Side-chain edits to a minibinder for a DUF72 domain-containing protein

The target is a DUF72 domain-containing protein from Rhodoferax sp. TS-BS-61-7.

Target sequence: MTVAQGTVLYRGTWLAPGRKFPDGSWFTPIFDKAVQYVGHTKYGLTPNQLESSIPFIFKTQVRREATFIVLEQSHIAAFERAYHPRAWQHEWLPEDIGKAIAMLPDSEGVVGFYRPVTEEYFFYDPSAEIDLVGKWEGMEALTELARVQPAEFE

Starting binder sequence: MDDKKKKLEEYIEKNDNKFAIAYALTRYLRYQVKKHKDNPELKKELYEEFDKLIERMKKNTNIKEIKKEALETAKKWEKLIEEAEKEKKKKK

Folding the sequences together gives this model.
Amino acid sequence: MTVAQGTVLYRGTWLAPGRKFPDGSWFTPIFDKAVQYVGHTKYGLTPNQLESSIPFIFKTQVRREATFIVLEQSHIAAFERAYHPRAWQHEWLPEDIGKAIAMLPDSEGVVGFYRPVTEEYFFYDPSAEIDLVGKWEGMEALTELARVQPAEFE
Amino acid sequence: MDDKKKKLEEYIEKNDNKFAIAYALTRYLRYQVKKHKDNPELKKELYEEFDKLIERMKKNTNIKEIKKEALETAKKWEKLIEEAEKEKKKKK
């Protein structure tokens, strides 16, 4: 799967004030999903979790045409069969699975993977592949959260 | 009447981080806007009160004042919702 240069991707998160680049590897082309990641929890955020963090929405662009592996459920199952030596080690995170799949022989030139179910791109090295274009920081991010529509219909 | 309003008020009183308070208000606002999706004038009024509060919170570092203003905004929202519900009943 190829993604064009200049494709806009977003990431919603909580980080220390003044951060200039996102610290994670997961990005979405869907602005509303990135906004929802800022505060979409069933139970909300605790005061202790927020003491040193503020909300962000980062806007980025793909620096050059990039190739991704489309991560399907079958890839996850194949990974678990190949790399699951003990039952209690089945708690691998999706990003770890994606990294392992990308190390397979047919992954030359691949910069990450795409999860169709969640509409998310994972980058092995975001700093090599994306440029920061803008951000919503602190109360600006929460203002966007207040107005985000949960679905195409409201 | 509305358990979500009481839970919101408790959260505001317990939290000393203005971003956590604003987050809780955002979740409550979105709930009320969805619940009253057929009333765009109420939606506009609820967002106007929220925007005023957010602008004040950007400049304010006094958590006691922030909590007071957050609770006052929740009360203004309740009055707006009650007034909108009365107007809907009169039209039927």
């Amino acid at each position: 799967m190829t993604v064009a240069q200049g494709t806009v991707l977003y990431r919603g998160t909580w980080l220390a004030p003044g951060r200039k680049f996102p610290d994670g590897s997961w990005f979405t082309p869907i602005f509303d999903k990135a906004v929802q990641y800022v505060g979409h929890t069933k139970y909300g955020l605790t005061p202790n979790q927020l003491e040193s963090s503020i909300p962000f929405i980062f806007k980025t662009q793909v620096r050059r045409e990039a190739t991704f592996i489309v991560l399907e459920q079958s890839h996850i199952a194949a990974f678990e069969r190949a790399y699951h030596p003990r039952a209690w080690q089945h708690e691998w995170l999706p990003e770890d699975i994606g990294k392992a799949i990308a190390m397979l022989p047919d992954s030359e030139g691949v910069v990450g993977f795409y999860r169709p179910v969640t509409e998310e791109y994972f980058f092995y090295d975001p700093s090599a592949e994306i440029d920061l274009v803008g951000k919503w920081e602190g109360m600006e991010a929460l203002t966007e959260l207040a107005r985000v529509q949960p679905a195409e219909f409201e | 009447m509305d358990d979500k309003k009481k839970k919101l008020e408790e959260y505001i009183e317990k939290n000393d981080n203005k971003f956590a308070i604003a987050y809780a208000l955002t979740r409550y606002l979105r709930y009320q806007v969805k619940k009253h999706k057929d009333n765009p004038e109420l939606k506009k009024e609820l967002y106007e009160e929220f925007d005023k509060l957010i602008e004040r919170m950007k400049k304010n570092t006094n958590i006691k004042e922030i909590k007071k203003e957050a609770l006052e905004t929740a009360k203004k929202w309740e009055k707006l919702i009650e007034e909108a519900e009365k107007e809907k009943k009169k039209k039927k």

Every structure and effect described here comes from computational prediction, not measurement.

1. The binder receives aspartate in place of Phe19 and glutamine in place of Arg30, both in helix 2. The starting design has no reliable placement on the target, so its contacts are unknown. The calculation disfavors the pair. The variant is not reliably placed either, and the start remains the running best.

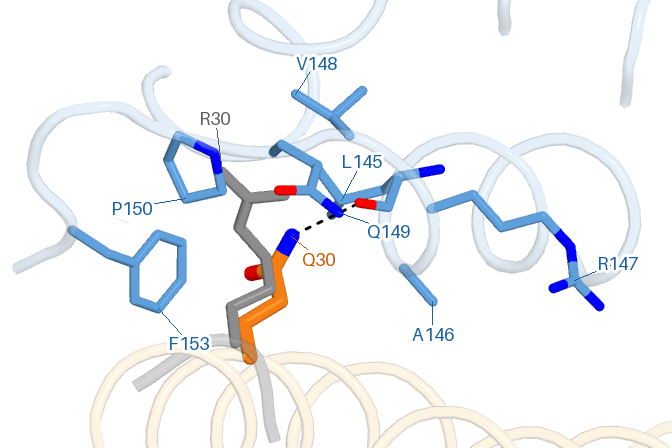
Glutamine (orange) in place of binder Arg30 (gray), with target residues Leu145 to Pro150 and Phe153 in blue. Here and below, any dashes link polar atoms that lie close in one sampled model; the text goes by what most predictions agree on, which may be fewer bonds.

2. This step puts alanine in place of Asn17, in a binder loop, and methionine in place of Phe50, in helix 3. The result is a poorer predicted binder and is dropped. Its position is uncertain, and the two effects cannot be separated.

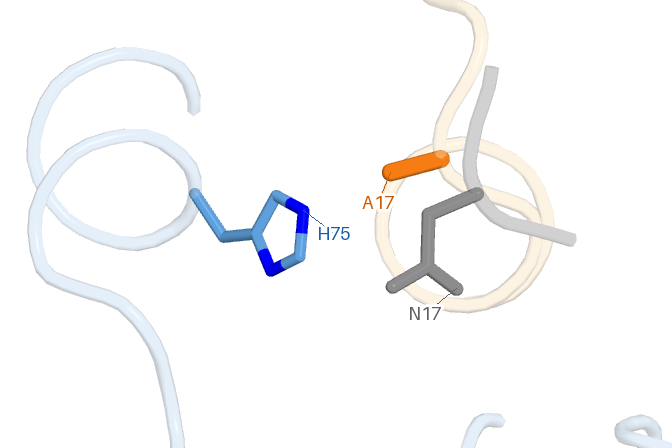
Alanine in place of Asn17, with target His75 and the old binder overlaid on the new pose.

3. Phenylalanine in place of Asn17 is paired with serine in place of Phe19. Together they are predicted to weaken binding, and neither is kept. No dependable contacts are available to explain why.

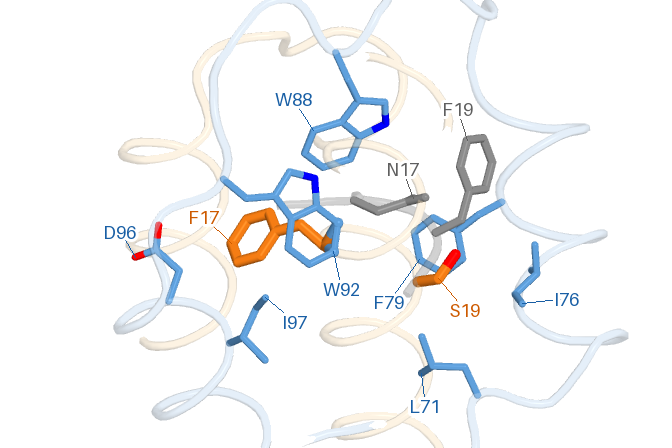
Phenylalanine in place of Asn17 and serine in place of Phe19, with target Phe79, Trp88 and Trp92 and the old binder overlaid on the new pose.

4. Helix 2 takes serine in place of Leu29. The edit is predicted to diminish binding and is discarded. The binding mode stays unresolved, though serine generally supports a helix less well than leucine, which may contribute.

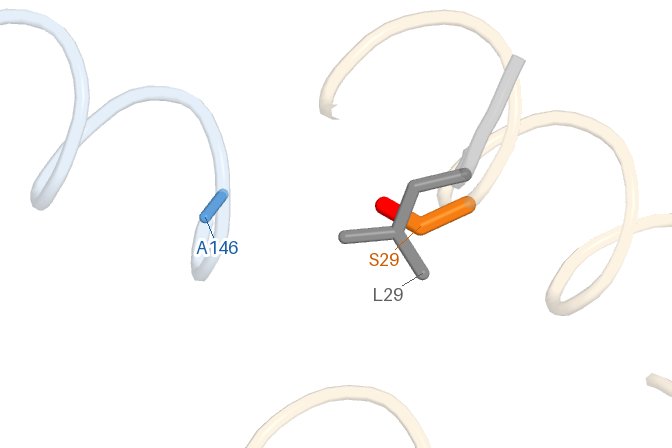
Serine in place of Leu29, with target Ala146.

5. Threonine in place of Ile54 brings a smaller, more polar side chain to helix 3. The calculation disfavors it, so the start stands. Lost hydrophobic bulk is a possible cause, but there is no trustworthy pose to check.

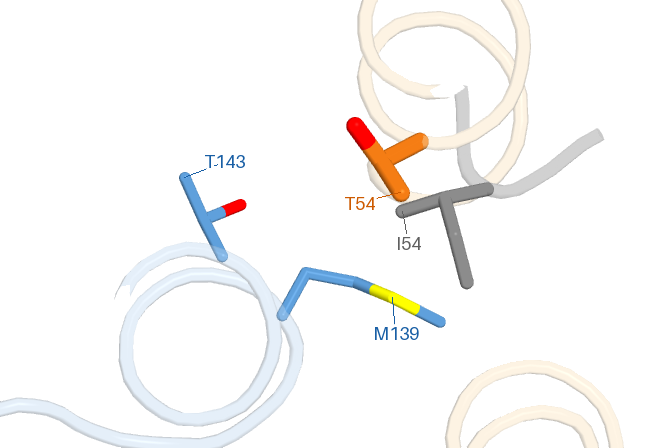
Threonine in place of Ile54, with target Met139 and Thr143.

6. Tryptophan in place of Phe19 enlarges the aromatic side chain. This gives a poorer predicted binder than the start and is set aside. The double ring may be too bulky, although the placement remains too uncertain to tell.

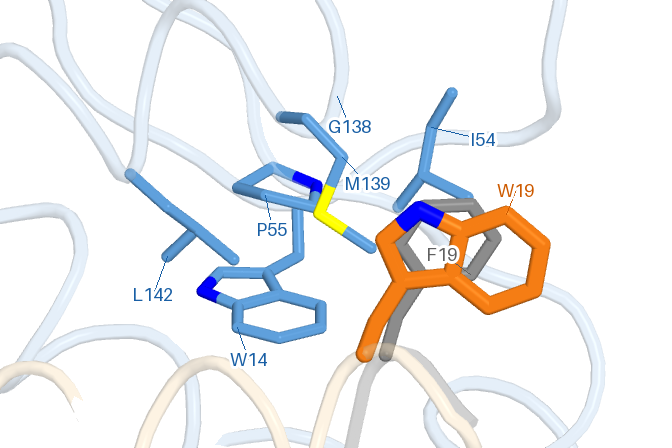
Tryptophan in place of Phe19, with target Trp14, Ile54, Pro55 and Met139.

7. Helix 2 receives glutamine in place of Phe19 and isoleucine in place of Arg30. Binding is predicted to weaken, and the running best is unchanged. With two edits and no settled pose, the cause stays open.

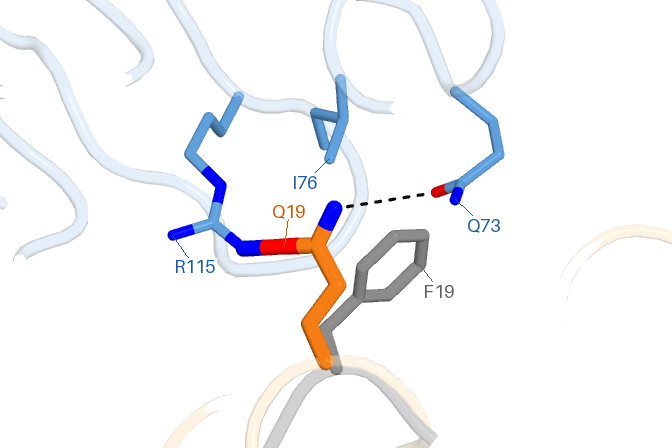
Glutamine in place of Phe19, with target Gln73, Ile76 and Arg115 and the old binder overlaid on the new pose.

8. Glutamate in place of Lys58 reverses a charge in helix 3. The edit is predicted to strengthen binding and enters the running best. The binder now adopts a well-defined pose, with Glu58 against target Met139. The reversal may improve local electrostatics, but Glu58 forms no salt bridge with the target, and its contact alone does not explain the gain.

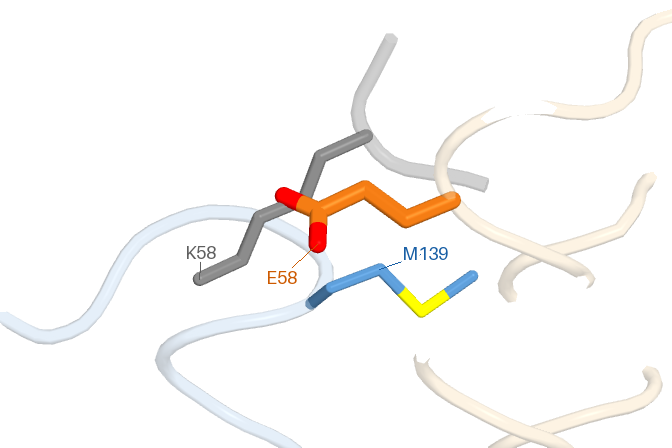
Glutamate in place of Lys58, with target Met139.

9. The edit is tyrosine in place of Phe19, whose ring lies against target Trp14, Ile54, Pro55, Gly138 and Met139. The calculation favors it, and it is carried forward. Tyr19 keeps the same neighbors, while binder Tyr23 gains contact with target Lys42 and binder Arg30 loses its packing against target Leu145. The hydroxyl may subtly adjust how the ring sits, though no new hydrogen bond appears.

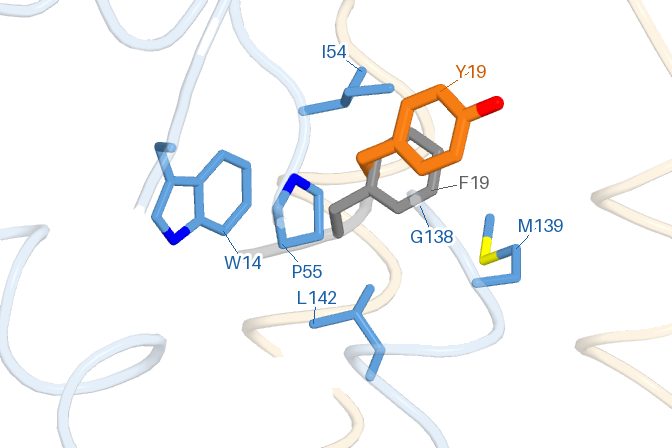
Tyrosine in place of Phe19, with target Trp14, Ile54, Pro55 and Met139.

10. Helix 3 takes lysine in place of Phe50, which rests on target Ala146. The variant is a far poorer predicted binder and is dropped. The defined pose disappears, plausibly because a flexible, charged chain substitutes badly for a ring at a nonpolar contact.

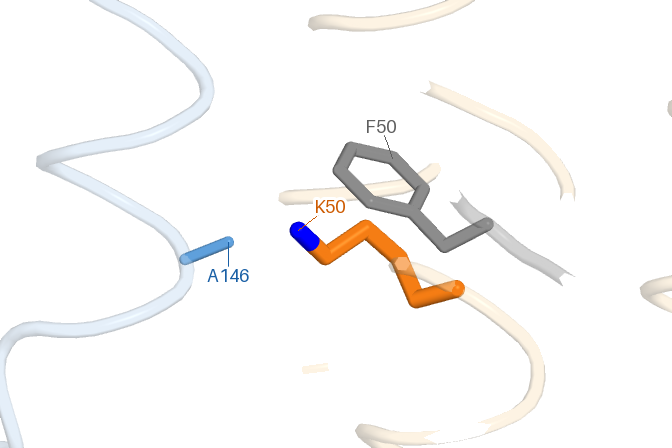
Lysine in place of Phe50, with target Ala146.

11. This step puts tyrosine in place of Glu58, which touches target Met139. Binding is predicted to diminish sharply, so glutamate stays. The binder is no longer reliably placed. Since both lysine and tyrosine fare worse here, negative charge may matter more than added packing surface.

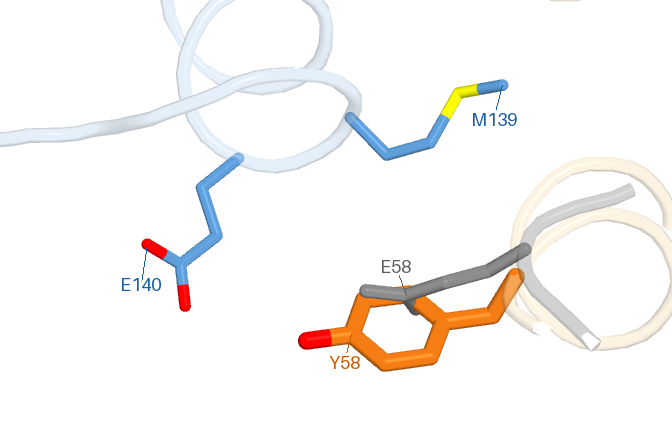
Tyrosine in place of Glu58, with target Met139 and Glu140.

12. Isoleucine in place of Lys4, in helix 1, accompanies valine in place of Tyr19. Lys4 only grazes target Glu154, whereas Tyr19 occupies the site between target Trp14 and Met139. The calculation strongly disfavors the pair, and neither is kept. No clear pose survives. Loss of the ring seems the likelier cause, but this step does not isolate it.

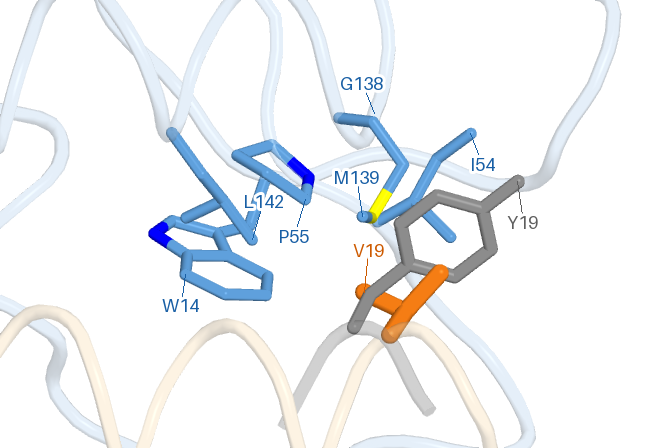
Valine in place of Tyr19, with target Trp14, Ile54, Pro55 and Met139.

13. The binder receives alanine in place of Lys18, in helix 2, and valine in place of Phe50. The old residues contact target Met139 and Ala146, respectively. The edits are predicted to weaken binding greatly and are discarded. Placement becomes uncertain, perhaps because two contacting side chains are shortened at once.

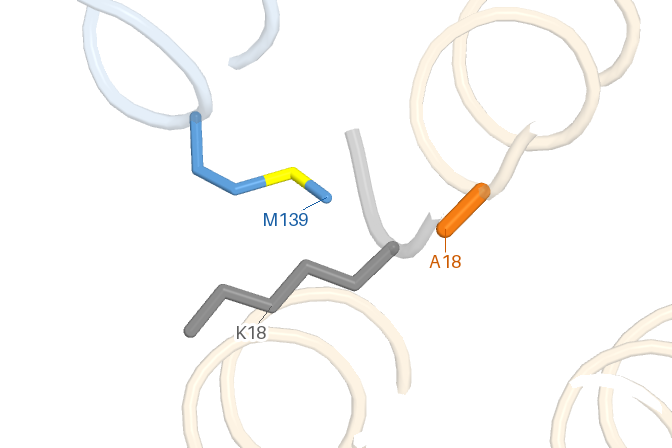
Alanine in place of Lys18, with target Met139.

14. Glutamate goes in place of Arg30, which hydrogen-bonds to the backbone of target Leu145 and Val148 and leans on target Ala146. This is a much poorer predicted binder, so arginine stays. The variant has no dependable pose. Backbone carbonyls at the end of a target helix suit a positive hydrogen-bond donor, a role glutamate presumably cannot fill.

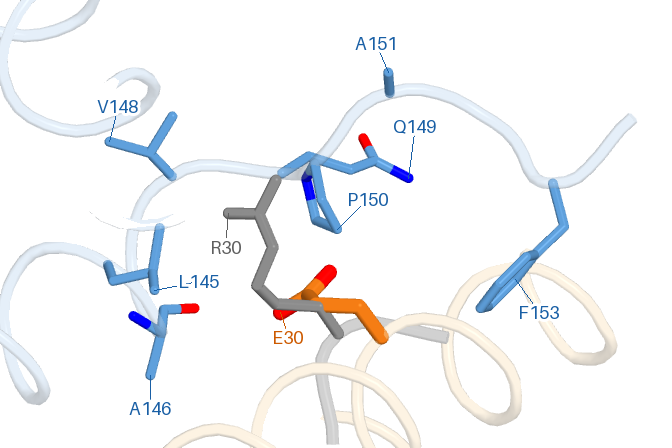
Glutamate in place of Arg30, with target Leu145, Ala146 and Val148.

15. Helix 2 takes arginine in place of Ala20 and leucine in place of Tyr23. Ala20 touches target Leu50; Tyr23 contacts target Trp14, Gly39, Lys42, Leu142 and Leu145 and hydrogen-bonds to the Gly39 backbone. The pair is predicted to boost binding and joins the running best. Arg20 lies against target Trp14, Thr41 and Leu50, hydrogen-bonding to target Ser53 and the Leu50 backbone. Leu23 meets target Trp14, Thr41 and Leu142, and binder Arg27 now bonds to the Gly39 backbone. Added polar contacts with preserved nonpolar packing may explain the gain, though neither edit can be credited alone.

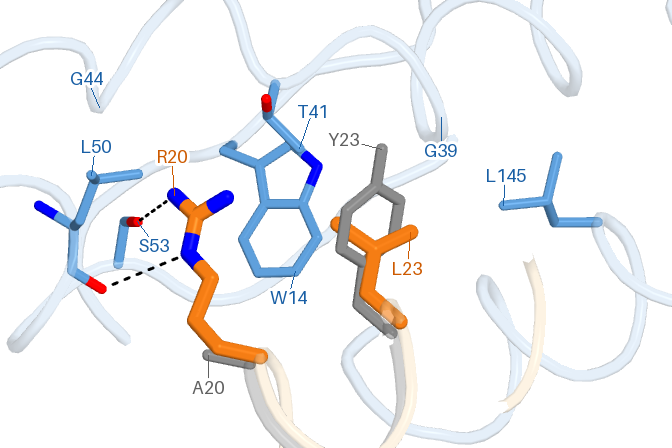
Arginine in place of Ala20 and leucine in place of Tyr23, with target Trp14, Gly39, Thr41, Leu50 and Ser53.

16. The edit is phenylalanine in place of Lys34, a helix 2 residue with no persistent target contact. Predicted binding is essentially unchanged, and lysine is retained. Phe34 reaches target Ala151 and Glu154, but these lie at the chain's end, where mobility may make contacts worth little.

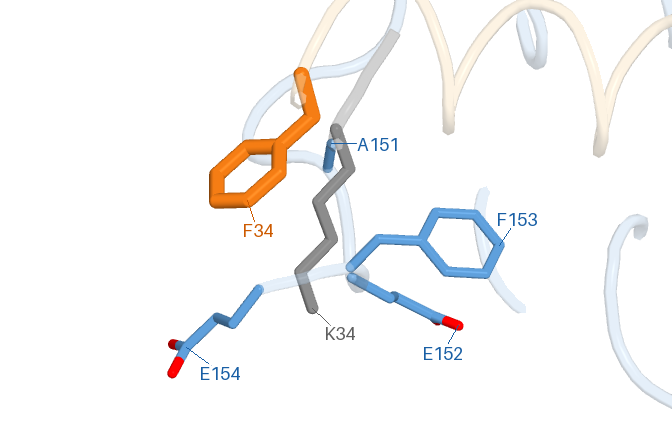
Phenylalanine in place of Lys34, with target Ala151 to Glu154.

17. Asparagine goes in place of Tyr19, which sits against target Trp14, Ile54, Pro55, Gly138 and Met139. The calculation strongly disfavors this, so tyrosine stays. Asn19 reaches only target Trp14 and Pro55, suggesting that a short polar side chain underfills this largely hydrophobic site.

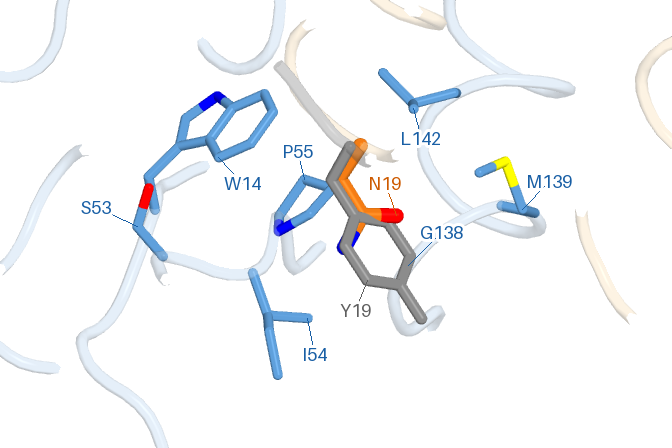
Asparagine in place of Tyr19, with target Trp14, Ile54, Pro55 and Met139.

18. Arginine in place of Lys4 is paired with tyrosine in place of Phe50. Lys4 has no lasting target contact, while Phe50 rests on target Ala146. The variant is a better predicted binder, and both edits are kept. Tyr50 preserves that contact and adds a hydrogen bond to the backbone of target Leu142. Arg4 makes no consistent contact, and binder Arg20 loses its packing against target Leu50. The new bond is a plausible cause, although the edits are not tested separately.

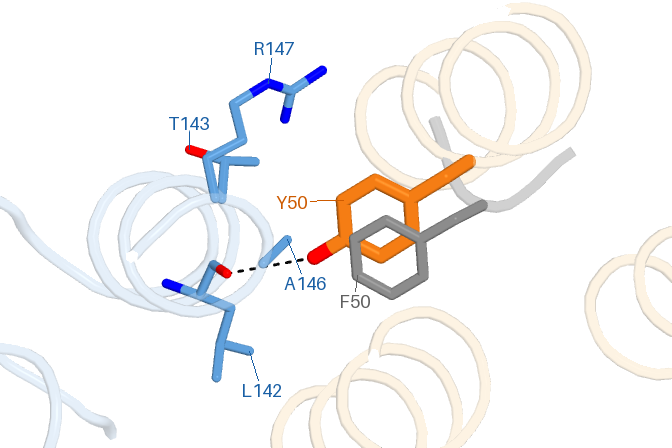
Tyrosine in place of Phe50, with target Leu142, Thr143, Ala146 and Arg147.

The design from step 18 is the overall best, a far better predicted binder than the start, with a confidently modelled interface. It carries Arg4, Tyr19, Arg20, Leu23, Tyr50 and Glu58.

Final binder sequence: MDDRKKKLEEYIEKNDNKYRIALALTRYLRYQVKKHKDNPELKKELYEEYDKLIERMEKNTNIKEIKKEALETAKKWEKLIEEAEKEKKKKK

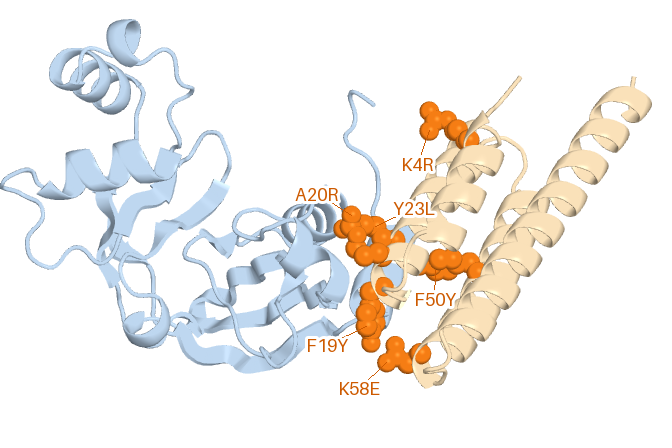
The final complex, with the target pale blue, the binder pale orange and side chains that differ from the start as orange spheres.

The predictions favor a binder whose helices 2 and 3 cover the nonpolar surface around target Trp14, Met139, Leu142 and Ala146. Binder position 19 does best with a single aromatic ring, tyrosine ahead of phenylalanine. Arg20 and Leu23 are favored as a pair, and both lie against target Trp14, the only contact that Arg20 clearly retains in the final model. Binder Lys18, Ala22, Ile54, Met57 and Glu58 gather around target Met139, with glutamate the best residue tried at position 58.

Around this patch, the favored design offers hydrogen bonds to the target's backbone: binder Asn17 to target Leu50, Glu51 and Ser53; Arg27 to target Gly39; Arg30 to target Leu145 and Val148; Tyr47 to target Ala146; and Tyr50 to target Leu142. Binder Asp51 adds a salt bridge to target Arg147. Positions 27, 47 and 51 are never varied, so their importance is untested.

The predictions argue most strongly against a small polar residue at binder position 19, an acid at 30, lysine at 50 and tyrosine at 58. In the starting design they also disfavor tryptophan at 19, serine at 29 and threonine at 54. Reaching the target's tail with a ring at position 34 brings no predicted benefit.